A histidine sits on a loop of this Gordonia phosphodiesterase, with a proline and a leucine close by. The rest of the binding site comprises the end of a helix, a glycine-rich turn and strands that mix hydrophobic and polar side chains.

Target sequence: MPATSTSSLVEKTFATVAGLRHGRAVHRHGLVCAGDATIEAEQLPLASGPTVVRISKGLGTPAGLPDLVGVALRLPTGDTDAVGEPRHWDLLLSGPVRRIGVVDVPTPTATWNDLEVSTISPFAWNGEHWTVSARLLAPHVLGGLDLASLADALQAGGGLSLEARQTDHRTPLGFVDLTRVGVDPDVAFDPVDTMPSGVEQVPAWLGSLRRNAYRGSRRGRPAPPTSRSA

Starting nanobody (VHH): QVQLVETGGGSVQAGDSLTLSCAASERISSIPYGGWYRQVPGKEREPVAALNNRRGKTNYADSVEGRFTISRDNAKNTMYLRMSSLKPEDTAVYYCAAFSRSSGPQWQMYWGQGTQVTVSS

All structures and outcomes here are computed rather than measured, with each swap judged by its modelled interface. Numbering is sequential along each chain and follows no antibody scheme. Residues numbered above 121 are the target's, and lower ones are the binder's unless stated.

In the starting design, Tyr33 of CDR1 rests against Pro139 and Ala156, CDR2 faces the helix at Asp152, and the framework covers His140 and Leu142. CDR3 spreads over Leu137, Gly157, Gly158, Phe175 and Asp177. Each variant is built on and compared with the template, the best design so far.

## Variant 1: positions 50 and 55

Ala50→Ile + Arg55→Thr, both in CDR2, gives a predicted gain. Ile50 grazes His140 as well as Leu142, while Thr55 gives up the arginine's salt bridge to Asp152 and its contact with Gln155. Tyr33 gains hydrogen bonds to the helix backbone. Neither swap can be credited separately from this pair, and both enter the template.

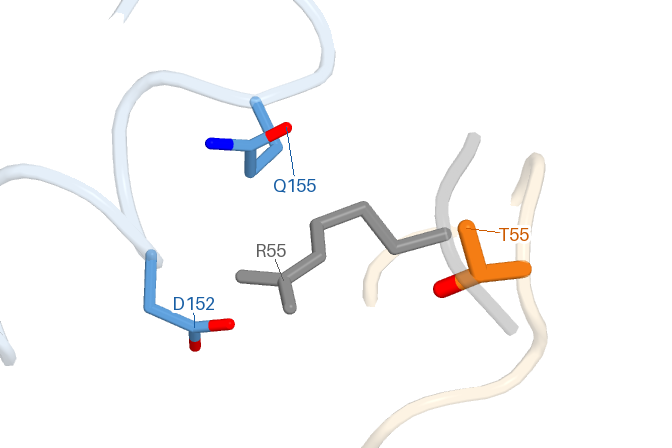
Arg55→Thr beside Asp152 and Gln155, with the old side chain gray, the new one orange and target residues blue. These views use one predicted model apiece and draw its polar contacts as dashes; the text counts only contacts that most of the models share.

## Variant 2: position 105

Pro105→Lys in CDR3 brings a predicted gain. Proline lies against Phe175, whereas lysine only brushes it, so the contacts do not explain the improvement. Lys105 is carried forward.

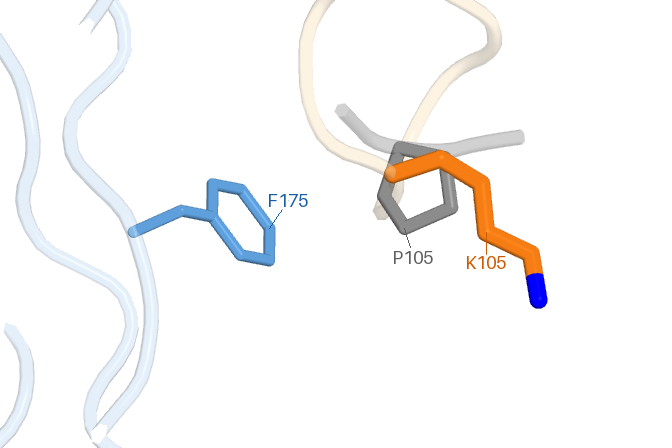
Pro105→Lys beside the target's Phe175.

## Variant 3: position 52

Asn52→Phe in CDR2 causes a large predicted loss. The template's asparagine only skims Gln155 and Ala156. The ring presses against Pro139, Asp152 and Ala153, while Tyr33 loses its hold on Ala153 and its hydrogen bond to Ala156. The added bulk probably crowds this part of the interface, and Asn52 stays.

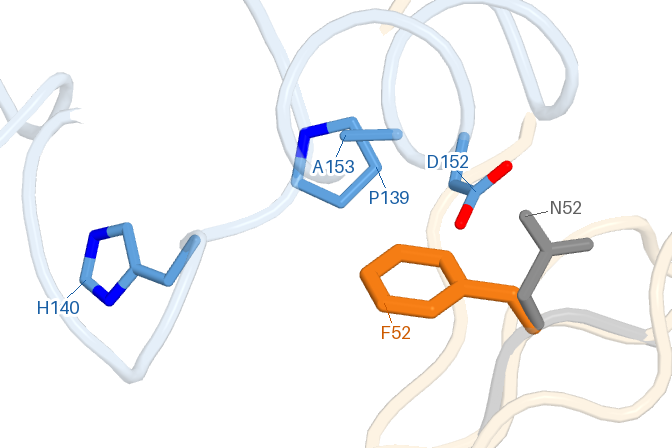
Asn52→Phe near the target's Pro139, Asp152 and Ala153, with the old binder laid onto the new pose.

## Variant 4: position 33

With Tyr33→Phe in CDR1, the result is a predicted loss. The template's tyrosine hydrogen-bonds to the backbone of Ala153, Ala156 and Gly157. Phenylalanine still meets Pro139 and Ala156 but makes none of these bonds. A ring this large may be worth accommodating only when it brings a hydroxyl, and the swap is dropped.

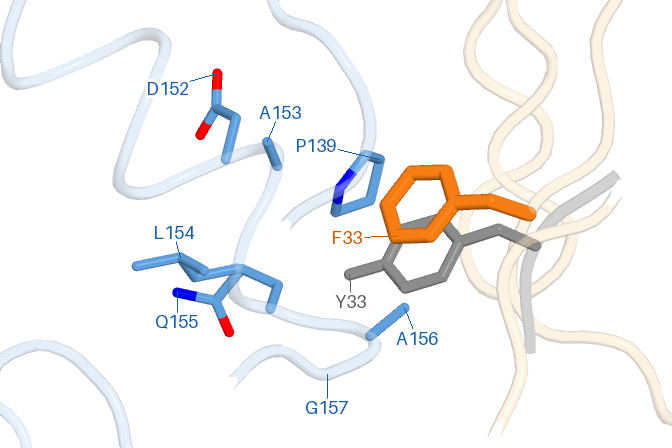
Tyr33→Phe with the target's Pro139 and the stretch from Asp152 to Gly157.

## Variant 5: position 99

Phe99→Trp in CDR3 produces a large predicted loss. Both rings cover Leu137, Ala138 and Pro139, and tryptophan adds a hydrogen bond to the Gly157 backbone. However, Tyr33 loses its bonds to Ala153 and Ala156, suggesting that the larger indole disturbs its surroundings. The template keeps Phe99.

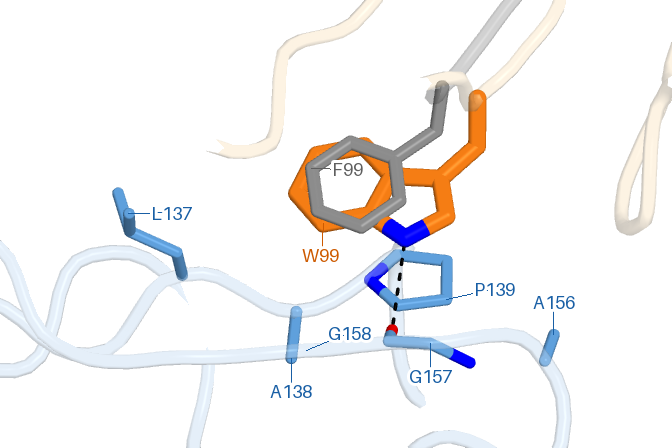
Phe99→Trp with the target's Leu137, Ala138, Pro139 and Gly157.

## Variant 6: positions 105 and 106

The CDR3 pair Lys105→Ile + Gln106→Thr leads to a large predicted loss. Position 105 trades a glancing touch on Phe175 for contact with the target's Thr38. Thr106 retains Phe175 but lacks glutamine's contact with Leu137 and hydrogen bond to Ser161. Threonine may be too short, although either swap could be responsible, and neither is kept.

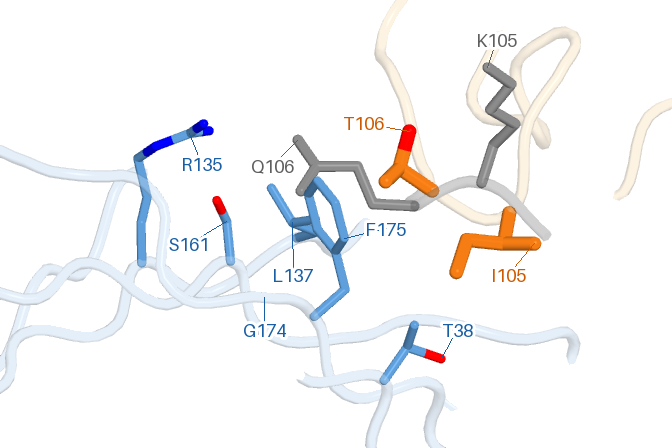
Lys105→Ile + Gln106→Thr with the target's Thr38, Leu137, Ser161 and Phe175.

## Variant 7: positions 33 and 101

For Tyr33→Leu + Arg101→Leu, the predicted loss is large. Leu33 touches Pro139 and Ala156 without tyrosine's hydrogen bonds. In CDR3, uncharged Leu101 cannot replace the salt bridge to Asp177 and finds no lasting partner. The two costs cannot be separated, and the template stands.

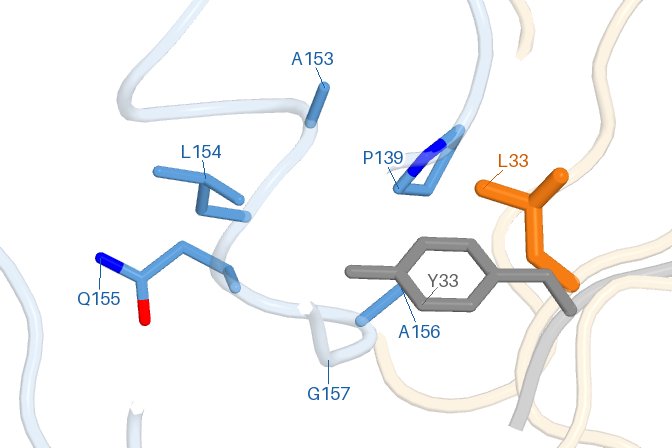
Tyr33→Leu with the target's Pro139, Ala153, Ala156 and Gly157.

## Variant 8: positions 52 and 107

Asn52→Leu + Trp107→His gives a large predicted loss. In the template, Asn52 makes only light contact, whereas Trp107 of CDR3 lies over Leu137, Gly157 and Gly158 and hydrogen-bonds to Asp177 and the Gly158 backbone. The variant cannot be placed reliably on the target, so its contacts are unknown. Both swaps are discarded.

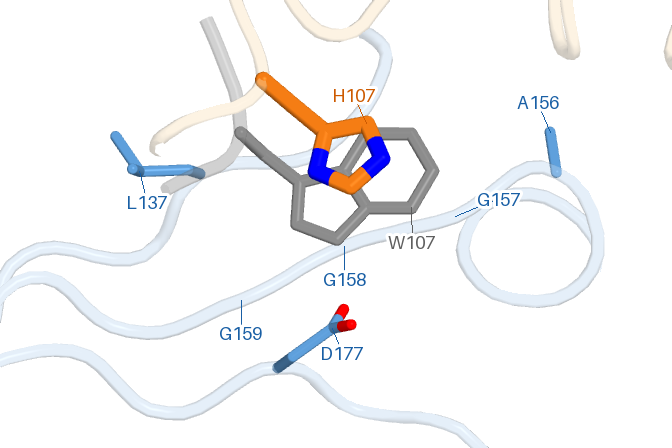
Trp107→His with the target's Leu137, Gly157, Gly158 and Asp177.

## Variant 9: position 107

Trp107→Met on its own incurs a large predicted loss, with no dependable model of the complex. Glycines leave their backbone open to a flat ring, and flexible methionine probably reproduces neither tryptophan's broad face nor its hydrogen bonding. Trp107 remains.

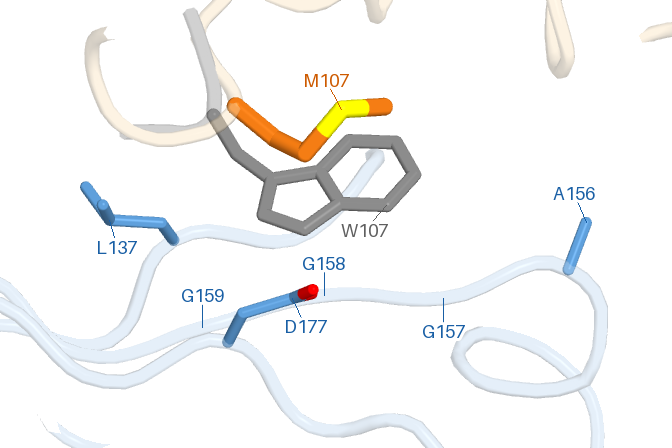
Trp107→Met laid onto the earlier design's pose, near the target's Leu137, Gly157, Gly158 and Asp177.

## Variant 10: position 107

Trp107→Thr results in a large predicted loss and leaves the binder's placement uncertain. Threonine can form hydrogen bonds, but it is presumably too small to span Leu137, the glycine turn and Asp177 as tryptophan does. The template is unchanged.

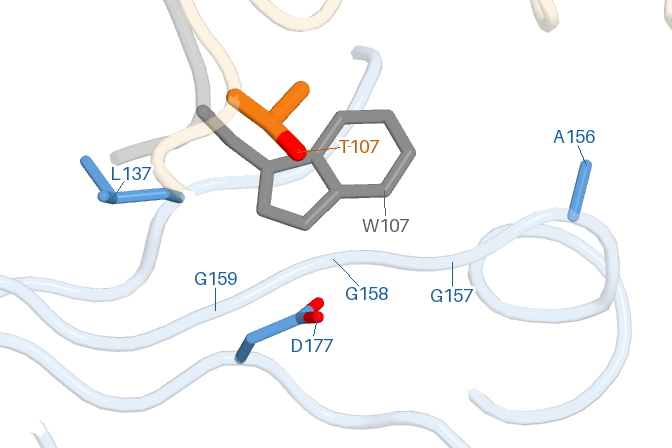
Trp107→Thr laid onto the earlier design's pose, beside the target's Leu137, Gly158 and Asp177.

## Variant 11: position 50

Ile50→Met in CDR2 comes out as a predicted loss. Either side chain meets Leu142, while elsewhere Pro32 gains contact with Ala156 and Lys57 no longer lies against Asp152. Branched, less flexible isoleucine may fit the leucine better, though the contacts do not settle this. Ile50 is retained.

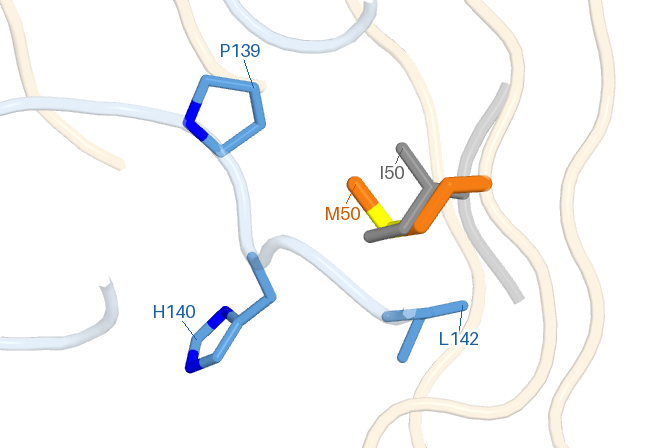
Ile50→Met with the target's Pro139, His140 and Leu142.

## Variant 12: positions 50 and 107

Combining Ile50→Thr + Trp107→Tyr yields a large predicted loss. The smaller, polar Thr50 scarcely reaches Leu142. Tyr107 still covers Gly157 and Gly158, but loses Leu137 and the hydrogen bonds to Gly158 and Asp177. An aromatic ring alone thus seems insufficient, although Thr50 may share the blame. Neither swap is adopted.

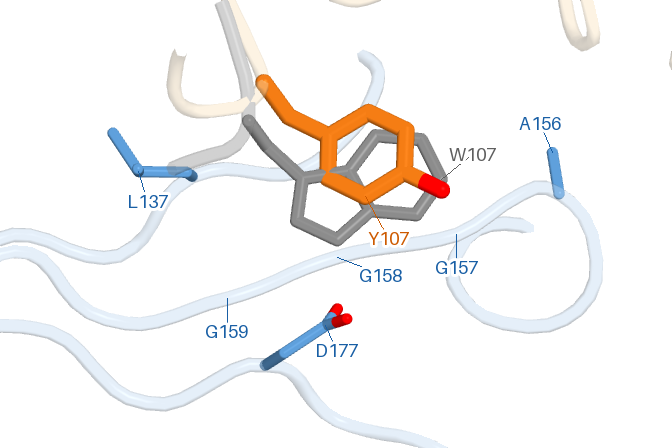
Trp107→Tyr with the target's Leu137, Gly157, Gly158 and Asp177.

## Variant 13: position 106

Gln106→Ile registers a predicted loss. Isoleucine keeps the contact with Phe175, and Lys105 settles against that ring too, but the Leu137 contact and Ser161 hydrogen bond disappear. Glutamine's length and amide tip appear to suit this partly polar strand surface, and it stays.

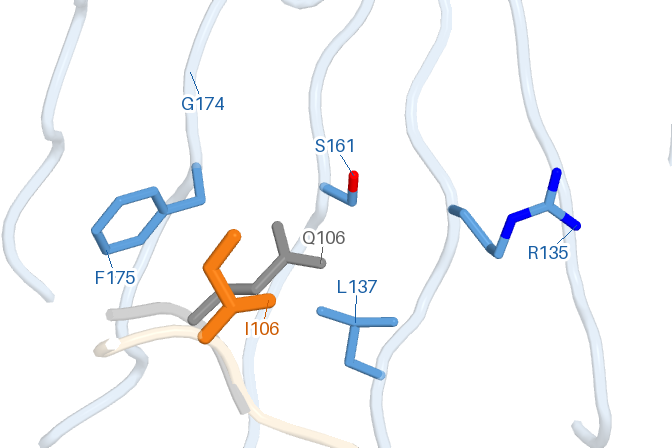
Gln106→Ile with the target's Leu137, Ser161 and Phe175.

## Variant 14: position 107

Trp107→Ser carries a large predicted loss, and no trustworthy binding position emerges. Serine removes nearly all the surface that tryptophan lays over Leu137 and the glycine turn, which is the likely cause. The swap is rejected.

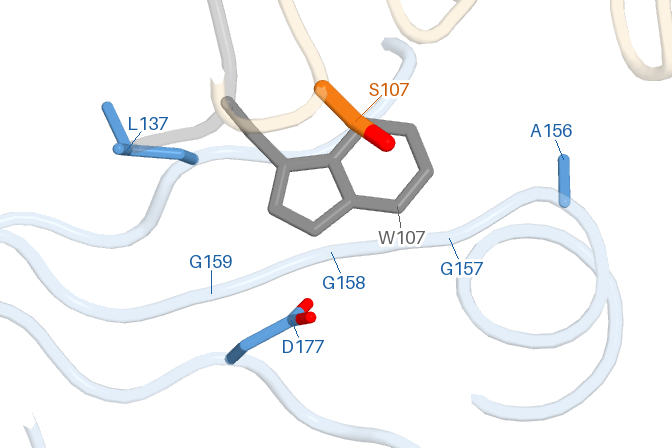
Trp107→Ser with the target's Leu137, Gly157, Gly158 and Asp177.

## Variant 15: positions 50 and 52

Ile50→Arg + Asn52→Trp ends in a large predicted loss, with a complex too uncertain to interpret. One swap puts a charge where isoleucine meets Leu142, and the other puts a bulky ring where asparagine skims the helix. Either could be harmful, and the template takes neither.

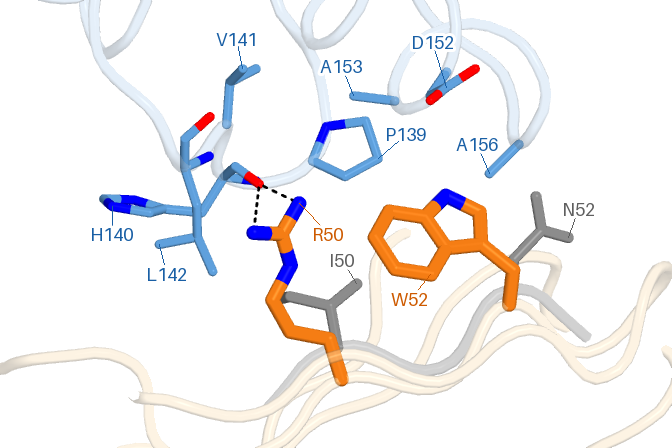
Ile50→Arg + Asn52→Trp with the target's Pro139, His140, Leu142, Asp152 and Ala156.

## Variant 16: positions 50 and 106

From Ile50→Ala + Gln106→Arg comes a predicted loss. Alanine makes only marginal contact with Leu142. Arg106 keeps Phe175 and forms a salt bridge with the target's Glu40, but gives up Leu137 and Ser161. The new charge pair apparently does not offset the combined losses, so the template is retained.

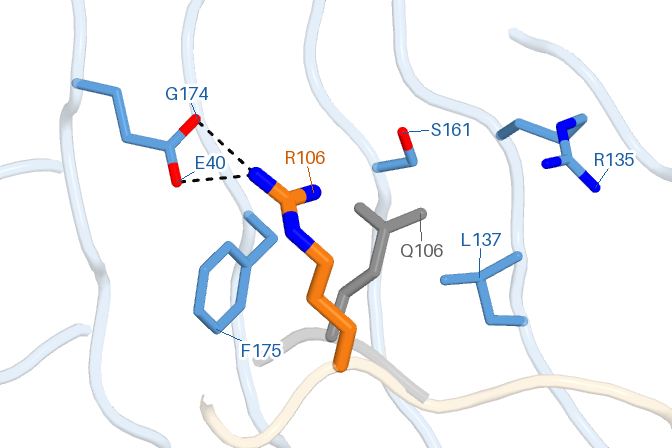
Gln106→Arg with the target's Glu40, Leu137, Ser161 and Phe175.

## Variant 17: position 33

Tyr33→Ala delivers a predicted gain. Alanine touches only Pro139, giving up tyrosine's contacts and hydrogen bonds at Ala153, Ala156 and Gly157. In exchange, Pro32 meets Ala156, Asn52 bonds to the Asp152 backbone and Thr55 reaches Gln155. Removing the ring may let CDR1 and CDR2 settle against the helix, whereas phenylalanine forfeits the bonds without freeing the space. Ala33 joins the template.

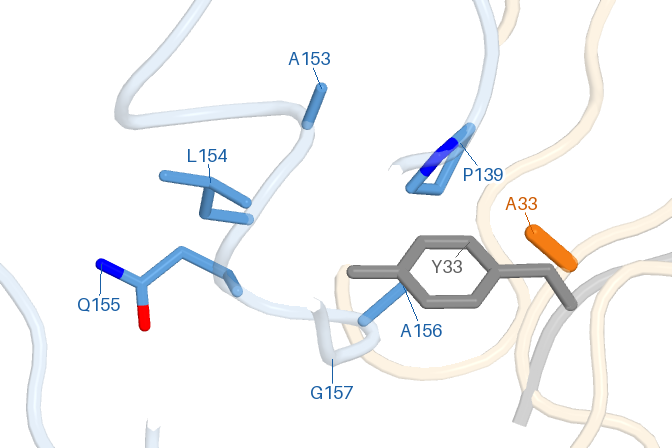
Tyr33→Ala with the target's Pro139, Ala153, Gln155, Ala156 and Gly157.

## What the target asks of a binder

The best design of the series carries Tyr33→Ala + Ala50→Ile + Arg55→Thr + Pro105→Lys. It shows a large predicted gain over the start, and its interface is modelled with confidence.

Final sequence: QVQLVETGGGSVQAGDSLTLSCAASERISSIPAGGWYRQVPGKEREPVAILNNRTGKTNYADSVEGRFTISRDNAKNTMYLRMSSLKPEDTAVYYCAAFSRSSGKQWQMYWGQGTQVTVSS

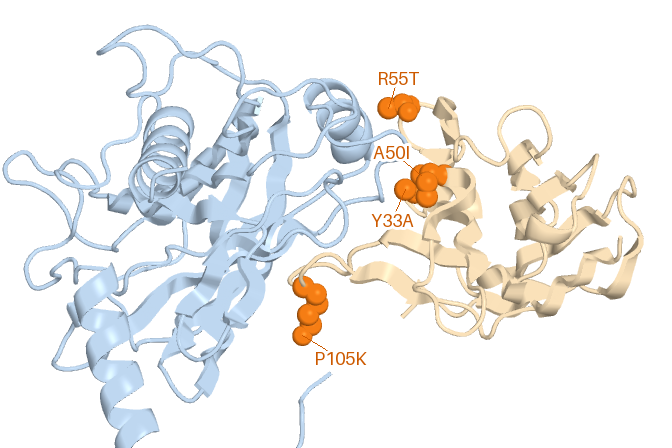
The whole final complex, with the target pale blue, the binder pale orange and side chains that differ from the start as orange spheres.

The predictions favor an interface anchored by CDR3. Position 107 needs tryptophan's broad, hydrogen-bonding ring across the glycine turn, as every variant replacing it shows a large predicted loss. Position 99 favors phenylalanine over the larger tryptophan against Leu137, Ala138 and Pro139. Position 106 favors glutamine, which reaches Leu137, Ser161 and Phe175 together. Arg101 supplies a positive charge for Asp177, though its contribution is never tested alone.

Near the helix, the predictions favor small side chains: alanine at 33 and asparagine at 52, with Thr55 beside Gln155 and Lys57 paired with Asp152. At the histidine loop, they favor a branched hydrophobic residue, Ile50, which joins the framework's Pro47 against Leu142 while Tyr37 hydrogen-bonds to His140.

The swaps to avoid are those that shrink position 107, enlarge 52 or 99, or remove the amide at 106. An added contact is no guarantee of a predicted gain at this site, because a side chain must also leave its neighbors room to fit.